A tyrosine on a loop is the landmark of this site on the target, a CdiI immunity protein domain-containing protein from Gammaproteobacteria. Around it, loops and helices present further tyrosines and several acidic side chains. The binder is an antibody Fv with a heavy chain (HC) and a light chain (LC).

Target sequence: MKTEQICYLLSAYFHQDWSCEAPDPEGIMKLFAEKEQPETVMLLKKEFEEILNRGEELSEDFIYENDGYYCPSGVGLTVLQWFKKLHETL

Starting design: VH: QITLKESGPTLVKPTQTLTLTCTFSGFLLSTSNVIVSWIRQPPGKALEWLALIRGDGYTKNNPSLKSRLTVTKDTSKNQVVLTMTNMDPVDTATYYCARLEGPMTPLYWGQGTLVTVSS VL: DIQMTQSPSSLSTSVGDRVTITCRASQGIYKLLAWYQQKPGKAPKLLIYEASNLQSGVASRFSGSGSGTDFTFTISSLQPEDVATYFCQQAFRRPLTFGQGTKLEIK

Here is the predicted structure of the unmutated complex.
């Protein structure tokens, strides 16, 4: 299971200053789609599909270890539920 | 306006524990989503990342040194503290603290403090 | 760990010349690469972030390019105050890793 594009999204777009760039994660995903090559966006979609289809629980440590600064539990979401919402923006 | 400054001993004997303090101004660790890192540079060598601490309390150490390093914060003093155990002459370096900007890029650096490890 | 390899290790050239320094990552890092200038006895100064973005307050003669594993740093017209060591840093994965540096001198 590949997570390379998910890790890139977390480190490069959900960095510690992400909230200065957009008011919410949906806004961040819009920036990603605007700035990245179509192939990168397509690969991210596939990675989200694969991780969501497996359905294995992920802890928030997955986000932190990949230098992400969004806390899904702070808005009542699991990591997979948050990833599902991100995938839906693509 | 944003400044960081390292303080602590400049001479340490082998096997001793080094404690360095980073005091910063122009931002608050407790009220911002901030990353502070410790980075060292042996004389004439490349910079080596040691550890980070986030404003939410998350810490991460360089795996090559993980058991020797502890990073803590003191939000009342606007400080971050590095503790490094079992010092050796190869640990002689200039030690910097730095505030990182996203993604993972040191932008604001302290002036550095040279720590010499010798008997 | 992602190893960063710089070339050349030192460079001596004339005021006004174009300077090119390269940095290669041992694996892909997208555009998550920074360039620093360091003068003796001073802390590093960030010049370029995300491979090509000029940091605020940095002279426009400095530029960067590249993605993936191969990156280039350029000084379009060398000035006397540019004598320093320059190095790259990958910002993709921990541990953060730095190039060994390129010492730039004027003939």

All structures and effects on binding described here come from a prediction model, and none from a laboratory experiment. Numbering is sequential along each chain, with no antibody scheme applied. Binder residues carry HC or LC, and unprefixed residues belong to the target.

At the start, the loop tyrosine, Tyr69, lies against HC Ile35 and HC Arg54. CDR-H2 also meets Tyr64 and Glu65, CDR-H3 runs past His15, Gln16 and Asp17, and the light chain gathers around Tyr8 and reaches Asp67. Each trial is compared with the parent sequence, meaning the best design up to that point.

## Trial 1: HC Y58W

HC Y58W, in CDR-H2, leaves predicted affinity about the same and is not kept. HC Tyr58 rests against Tyr64 and hydrogen-bonds to Glu65, whereas the tryptophan only grazes them. LC Arg94 also loses some of its contact with this helix. The contacts do not explain why these losses cost so little.

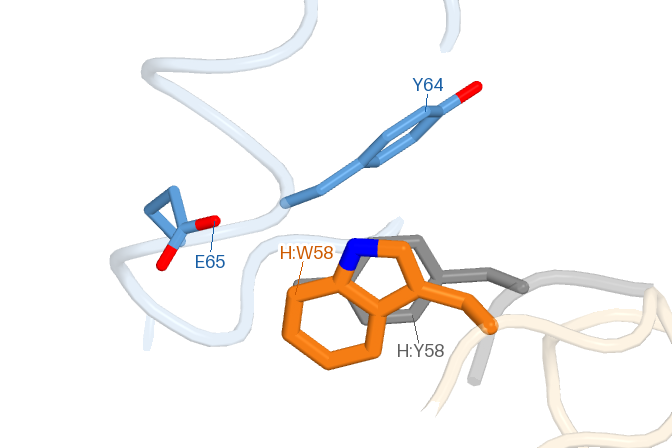
HC Y58W beside Tyr64 and Glu65, with the old side chain gray, the new one orange and target residues blue. Dashes in these pictures mark polar contacts in a single prediction; the text goes by what most predictions agree on, which may be fewer bonds.

## Trial 2: HC I35Y + HC E101H

The pair HC I35Y + HC E101H is predicted to bind far worse. In the parent sequence, HC Ile35 of CDR-H1 sits against Gln16 and Tyr69, while HC Glu101 of CDR-H3 lies near the similarly charged Asp17. The model cannot place the variant reliably. A bulky tyrosine may crowd the target's loops, but either substitution could be responsible.

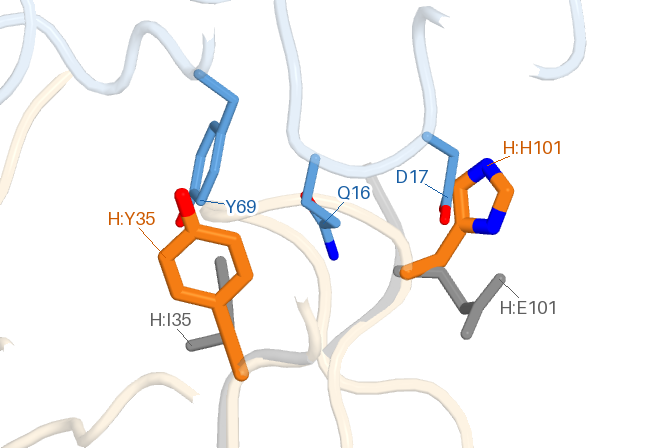
HC I35Y + HC E101H laid onto the parent sequence's pose, with Gln16, Asp17 and Tyr69.

## Trial 3: HC E101D

On its own, HC E101D underperforms in silico. Aspartate retains the negative charge that glutamate holds near Asp17, but on a shorter side chain, and no dependable binding arrangement emerges. Drawing the charge closer to the CDR-H3 backbone plausibly leaves the repulsion unresolved or disturbs the loop.

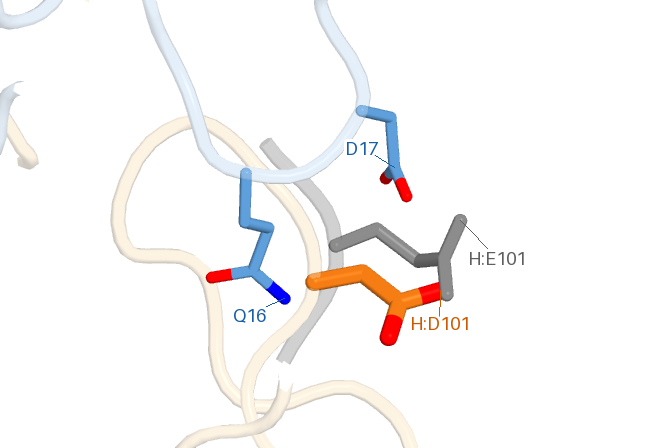
HC E101D with Gln16 and Asp17.

## Trial 4: HC R54Y + HC E101K

With HC R54Y + HC E101K, the design is far less likely to bind, by the model. HC Arg54 originally lies against Tyr64 and Tyr69 and hydrogen-bonds to the Gly68 backbone, while the variant's placement is uncertain. Lysine near Asp17 looks complementary on paper, yet any benefit is hidden in a pair that also removes this arginine.

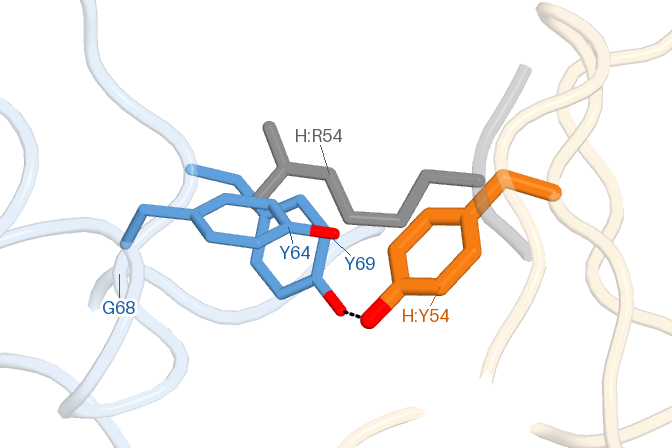
HC R54Y with Tyr64, Gly68 and Tyr69.

## Trial 5: LC R94T

LC R94T, in CDR-L3, is expected to enhance affinity and is carried forward. The arginine hydrogen-bonds to the backbone of Tyr64 and Glu65 and forms a salt bridge with Asp67. Threonine instead bonds to Asp67 through its own backbone. HC Lys60 moves its salt bridge from Glu65 to Asp67 and gains a bond to the Glu65 backbone, while HC Met104 loses contact with Asp67. The smaller residue may give the lysine room to serve this acidic patch.

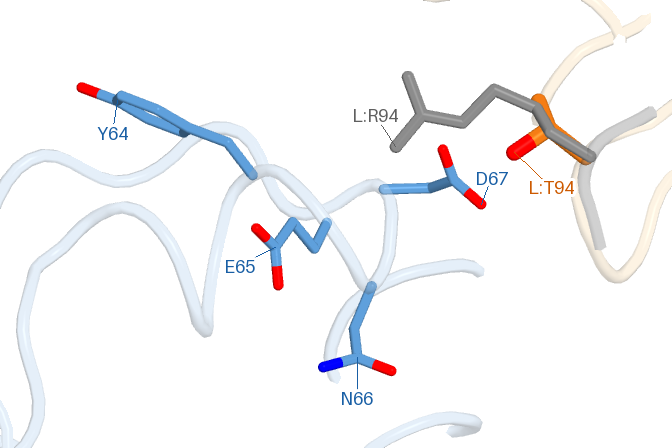
LC R94T with Tyr64, Glu65, Asn66 and Asp67.

## Trial 6: HC G55D

Predicted affinity is far higher with HC G55D, which joins the parent sequence. The CDR-H2 glycine has no lasting contact with the target, whereas aspartate hydrogen-bonds to Tyr69. HC Asn33 now leans on that tyrosine too, and HC Arg54 regains the bond to the Gly68 backbone seen at the start. A carboxylate is a good acceptor for a tyrosine hydroxyl, and it may steady the ring for its neighbours.

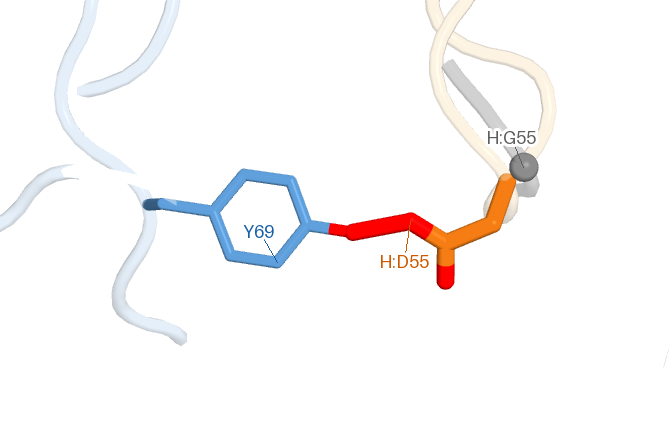
HC G55D with Tyr69.

## Trial 7: HC I35L

The substitution HC I35L is predicted to bind worse. Isoleucine fits against Gln16 and Tyr69, but leucine scarcely reaches them, and Tyr69 also loses its contact with HC Asn33 and its hydrogen bond to HC Asp55. Since the side chains are isomers, the position of the branch probably matters more here than hydrophobicity alone.

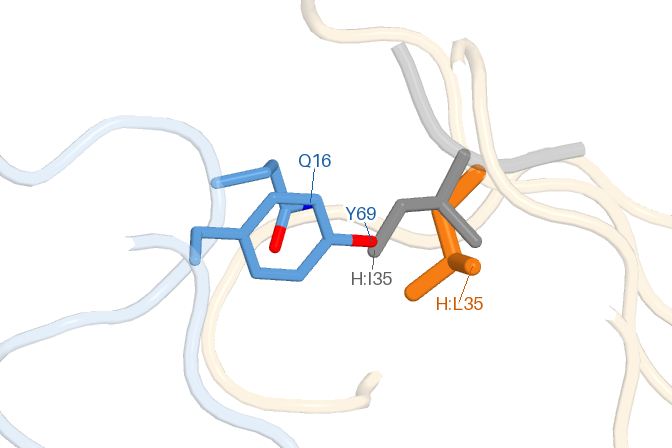
HC I35L with Gln16 and Tyr69.

## Trial 8: HC R54L + HC Y58W

Together, HC R54L + HC Y58W underperform by a wide margin in silico. The binder shifts, so that leucine meets Met42 and tryptophan meets Pro38 and Glu39, in place of the old contacts around Tyr64 and Tyr69. The bond from HC Asp55 to Tyr69 and the bridge from HC Lys60 to Asp67 disappear. The neutral result of trial 1 casts suspicion on losing the arginine, though that trial has a different parent sequence.

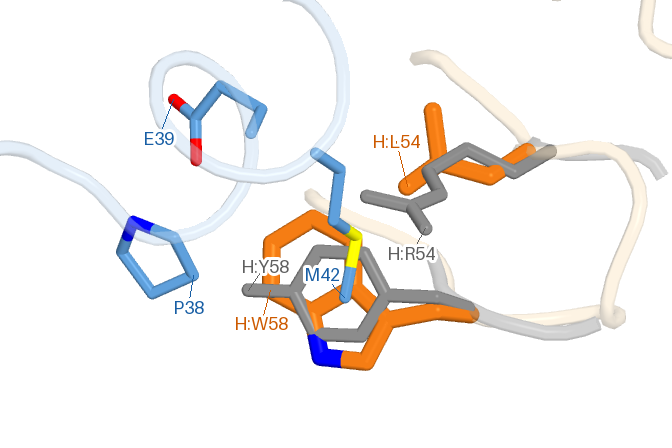
HC R54L + HC Y58W with Pro38, Glu39 and Met42, the old binder laid onto the new pose.

## Trial 9: LC Y30D

LC Y30D, in CDR-L1, is expected to reduce affinity sharply. The tyrosine hydrogen-bonds to Glu4 and Gln5 and lies against Tyr8, and with aspartate the model finds no convincing complex. The likely cost is both the loss of aromatic surface and the arrival of a negative charge near Glu4.

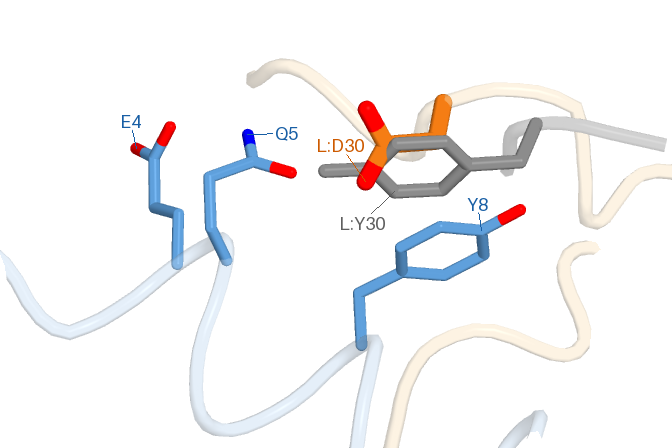
LC Y30D with Glu4, Gln5 and Tyr8.

## Trial 10: HC Y58F

By the model, HC Y58F is about as likely to bind as the parent sequence, which stays in place. Phenylalanine gives up the hydrogen bond to Glu65 but rests against both Tyr64 and Glu65. Elsewhere, HC Lys60 settles against Glu65 and LC Thr94 loses its backbone bond to Asp67. The hydroxyl of HC Tyr58 appears dispensable.

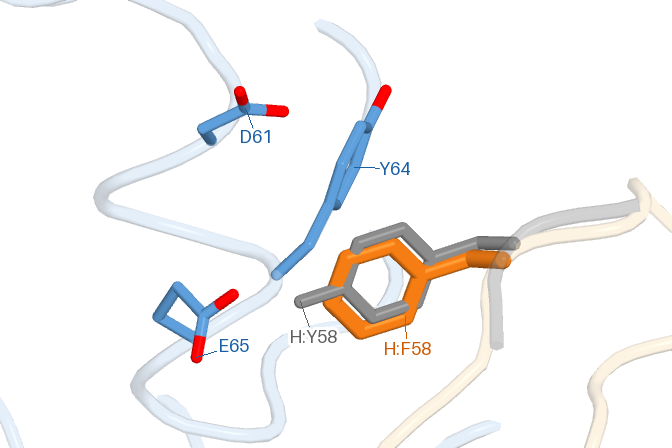
HC Y58F with Asp61, Tyr64 and Glu65.

## Trial 11: HC G102I

Predicted affinity is lower after HC G102I in CDR-H3. Glycine bonds to Asp17 through its backbone, while isoleucine presses against His15, Gln16 and Asp17. Despite that added contact, HC Asn33 and HC Asp55 let go of Tyr69, and HC Arg54 leaves Tyr64. Bulk in this loop may prevent the other heavy-chain loops from seating properly.

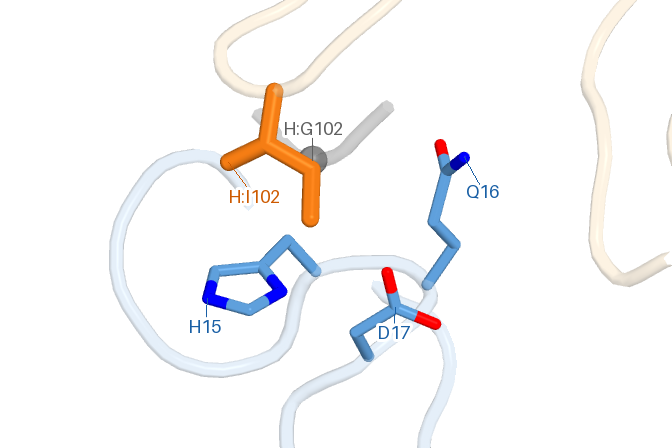
HC G102I with His15, Gln16 and Asp17.

## Trial 12: HC R54F + HC L100N

The combination HC R54F + HC L100N is predicted to bind much worse. The antibody adopts a different pose, with phenylalanine against Lys35 instead of the arginine's partners, Tyr64, Gly68 and Tyr69. The backbone bond from HC Leu100 to Gln16 is gone, and asparagine finds no consistent partner. The effects of the two substitutions cannot be separated.

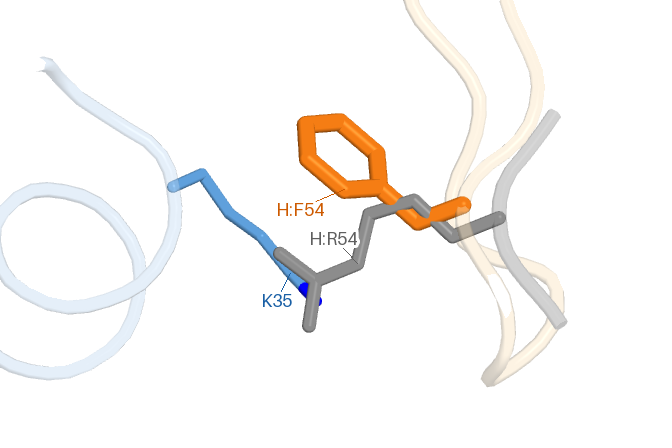
HC R54F with Lys35, the old binder laid onto the new pose.

## Trial 13: HC R54L + LC R93Y

HC R54L + LC R93Y makes the design less likely to bind, by the model. The pose changes, and leucine again lands on Met42. LC Arg93 in CDR-L3 only brushes Cys7 and Asp67, whereas the tyrosine hydrogen-bonds to Glu36 and lies against Glu36 and Gln37. These new contacts apparently fail to make up for the original arrangement.

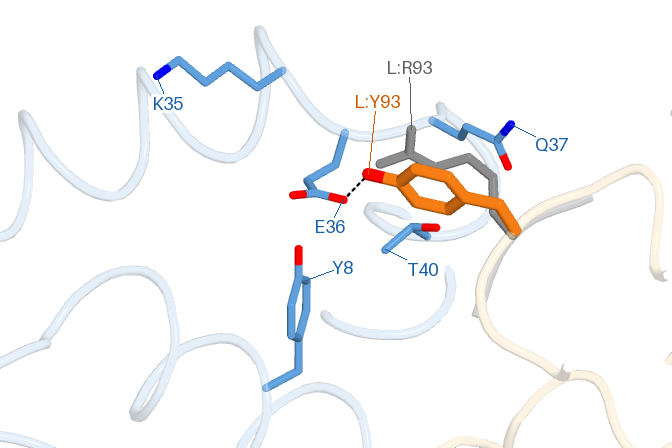
LC R93Y with Tyr8, Lys35, Glu36, Gln37 and Thr40, the old binder laid onto the new pose.

## Trial 14: HC Y58W + HC E101S

The pair HC Y58W + HC E101S outperforms the parent sequence in silico, and both substitutions are kept. Tryptophan trades the tyrosine's hydrogen bond to Glu65 for one to Asp61, while covering Tyr64 and Glu65. Serine only skims Gln16 and Asp17, but removes the negative charge beside the latter. HC Asn33 gains a hydrogen bond to Tyr69, HC Arg54 switches from the backbone of Gly68 to that of Tyr69, and HC Lys60 adds a salt bridge with Glu65.

Relief of repulsion is an appealing explanation, since tryptophan alone is neutral in trial 1. However, it makes different contacts in this background, so the credit belongs to the pair.

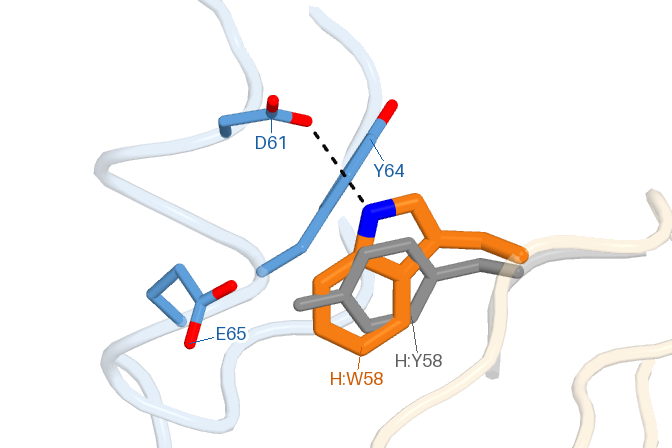
HC Y58W with Asp61, Tyr64 and Glu65.

## Trial 15: HC D55M

With HC D55M, predicted affinity is far lower. Aspartate's hydrogen bond to Tyr69 is lost, and methionine makes no stable contact in exchange. HC Arg54 returns to the Gly68 backbone, HC Lys60 loses its bridge to Asp67, and HC Gly102 loses its backbone bond to Gln16. Taken with trial 6, this suggests that a short polar acceptor matters more than simply filling the space.

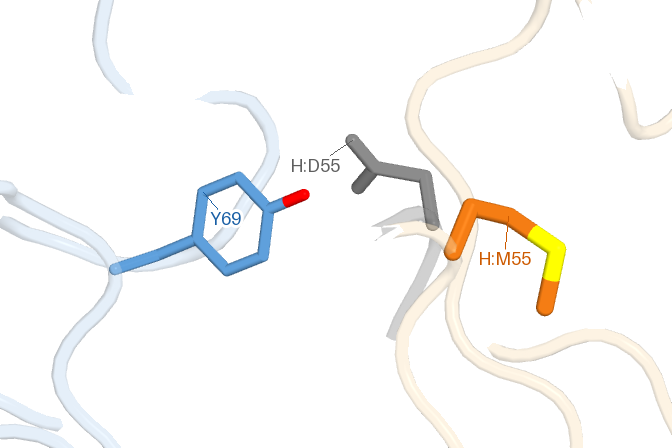
HC D55M with Tyr69.

## Trial 16: HC R54K

HC R54K is expected to reduce affinity greatly. Lysine still touches Tyr69, but lacks the arginine's contact with Tyr64 and its bond to the Tyr69 backbone. HC Asn33 also disengages from Tyr69, and the bridge from HC Lys60 to Asp67 breaks. Positive charge alone seems insufficient, probably because arginine's flat guanidinium group can lie against aromatic rings while donating hydrogen bonds.

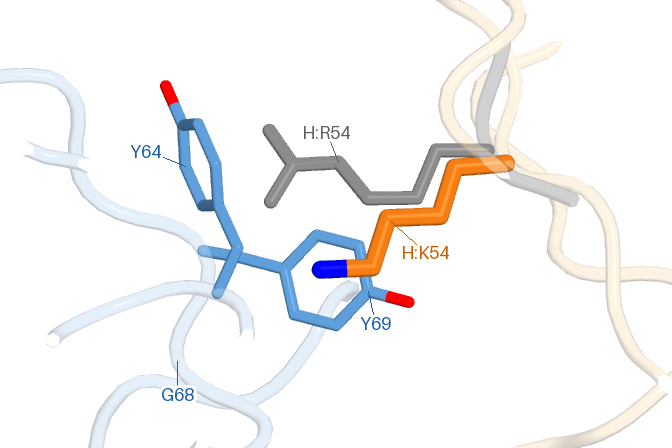
HC R54K with Tyr64, Gly68 and Tyr69.

## Trial 17: LC T94N

The LC T94N variant underperforms in silico. In the parent sequence, threonine now nestles against Asp67 and bonds to it through both backbone and side chain. Asparagine retains only side-chain hydrogen bonding, and HC Asn33 and HC Arg54 lose their bonds to Tyr69. Threonine's compact, branched shape may suit this spot better than either asparagine or arginine.

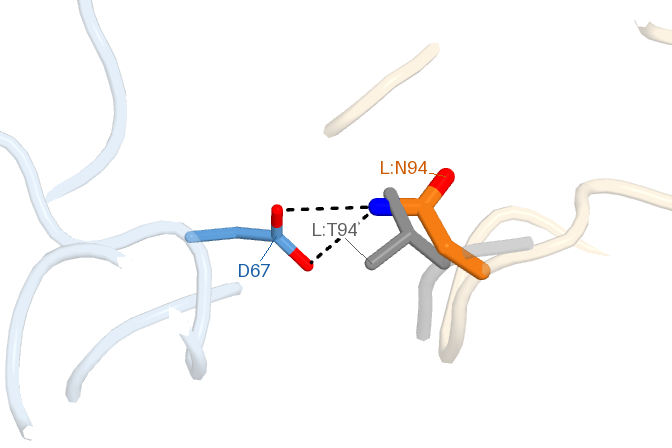
LC T94N with Asp67.

## The resulting design

The best design overall is that of trial 14, carrying HC G55D + HC Y58W + HC E101S + LC R94T. It is predicted to bind far better than the starting design, and its interface is modelled with confidence.

Final design: VH: QITLKESGPTLVKPTQTLTLTCTFSGFLLSTSNVIVSWIRQPPGKALEWLALIRDDGWTKNNPSLKSRLTVTKDTSKNQVVLTMTNMDPVDTATYYCARLSGPMTPLYWGQGTLVTVSS VL: DIQMTQSPSSLSTSVGDRVTITCRASQGIYKLLAWYQQKPGKAPKLLIYEASNLQSGVASRFSGSGSGTDFTFTISSLQPEDVATYFCQQAFRTPLTFGQGTKLEIK

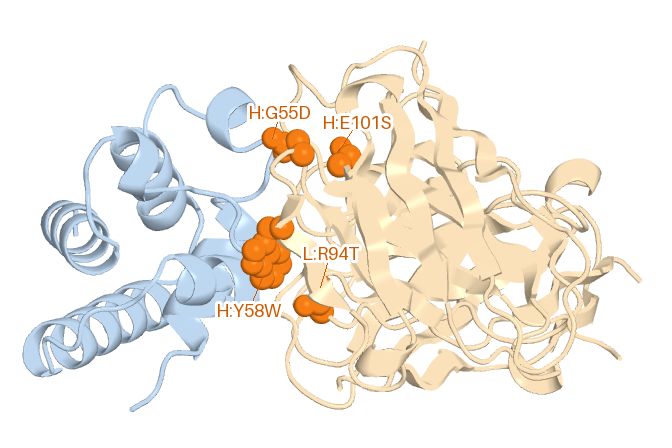
The whole final complex, with the target pale blue, the binder pale orange and the side chains that differ from the start as orange spheres.

## What this target wants from a binder

The predictions favor a close fit around Tyr69: arginine at HC 54 to span Tyr64 and Tyr69, aspartate at HC 55 to accept a hydrogen bond, and isoleucine at HC 35 against Gln16 and Tyr69, with HC Asn33 alongside. HC 58 tolerates each aromatic residue tried beside Tyr64, and the best result pairs tryptophan there with a small, neutral serine at HC 101. At Asp67, the model prefers threonine at LC 94, with HC Lys60 supplying the positive charge.

Along the Gln16 loop, the predictions favor glycine at HC 102, which, like HC Leu100, bonds through its backbone. Near Tyr8 they favor keeping LC Tyr30. LC Leu32 and LC Phe92 also cover that ring, and HC Pro103 and HC Met104 add nonpolar contact elsewhere, though none of these four is varied.

The changes to avoid, by the model, are acidic side chains near Glu4 or Asp17, bulk at HC 102, leucine at HC 35 and loss of the acceptor at HC 55. Every variant lacking HC Arg54 is predicted to bind worse, even when lysine preserves the charge.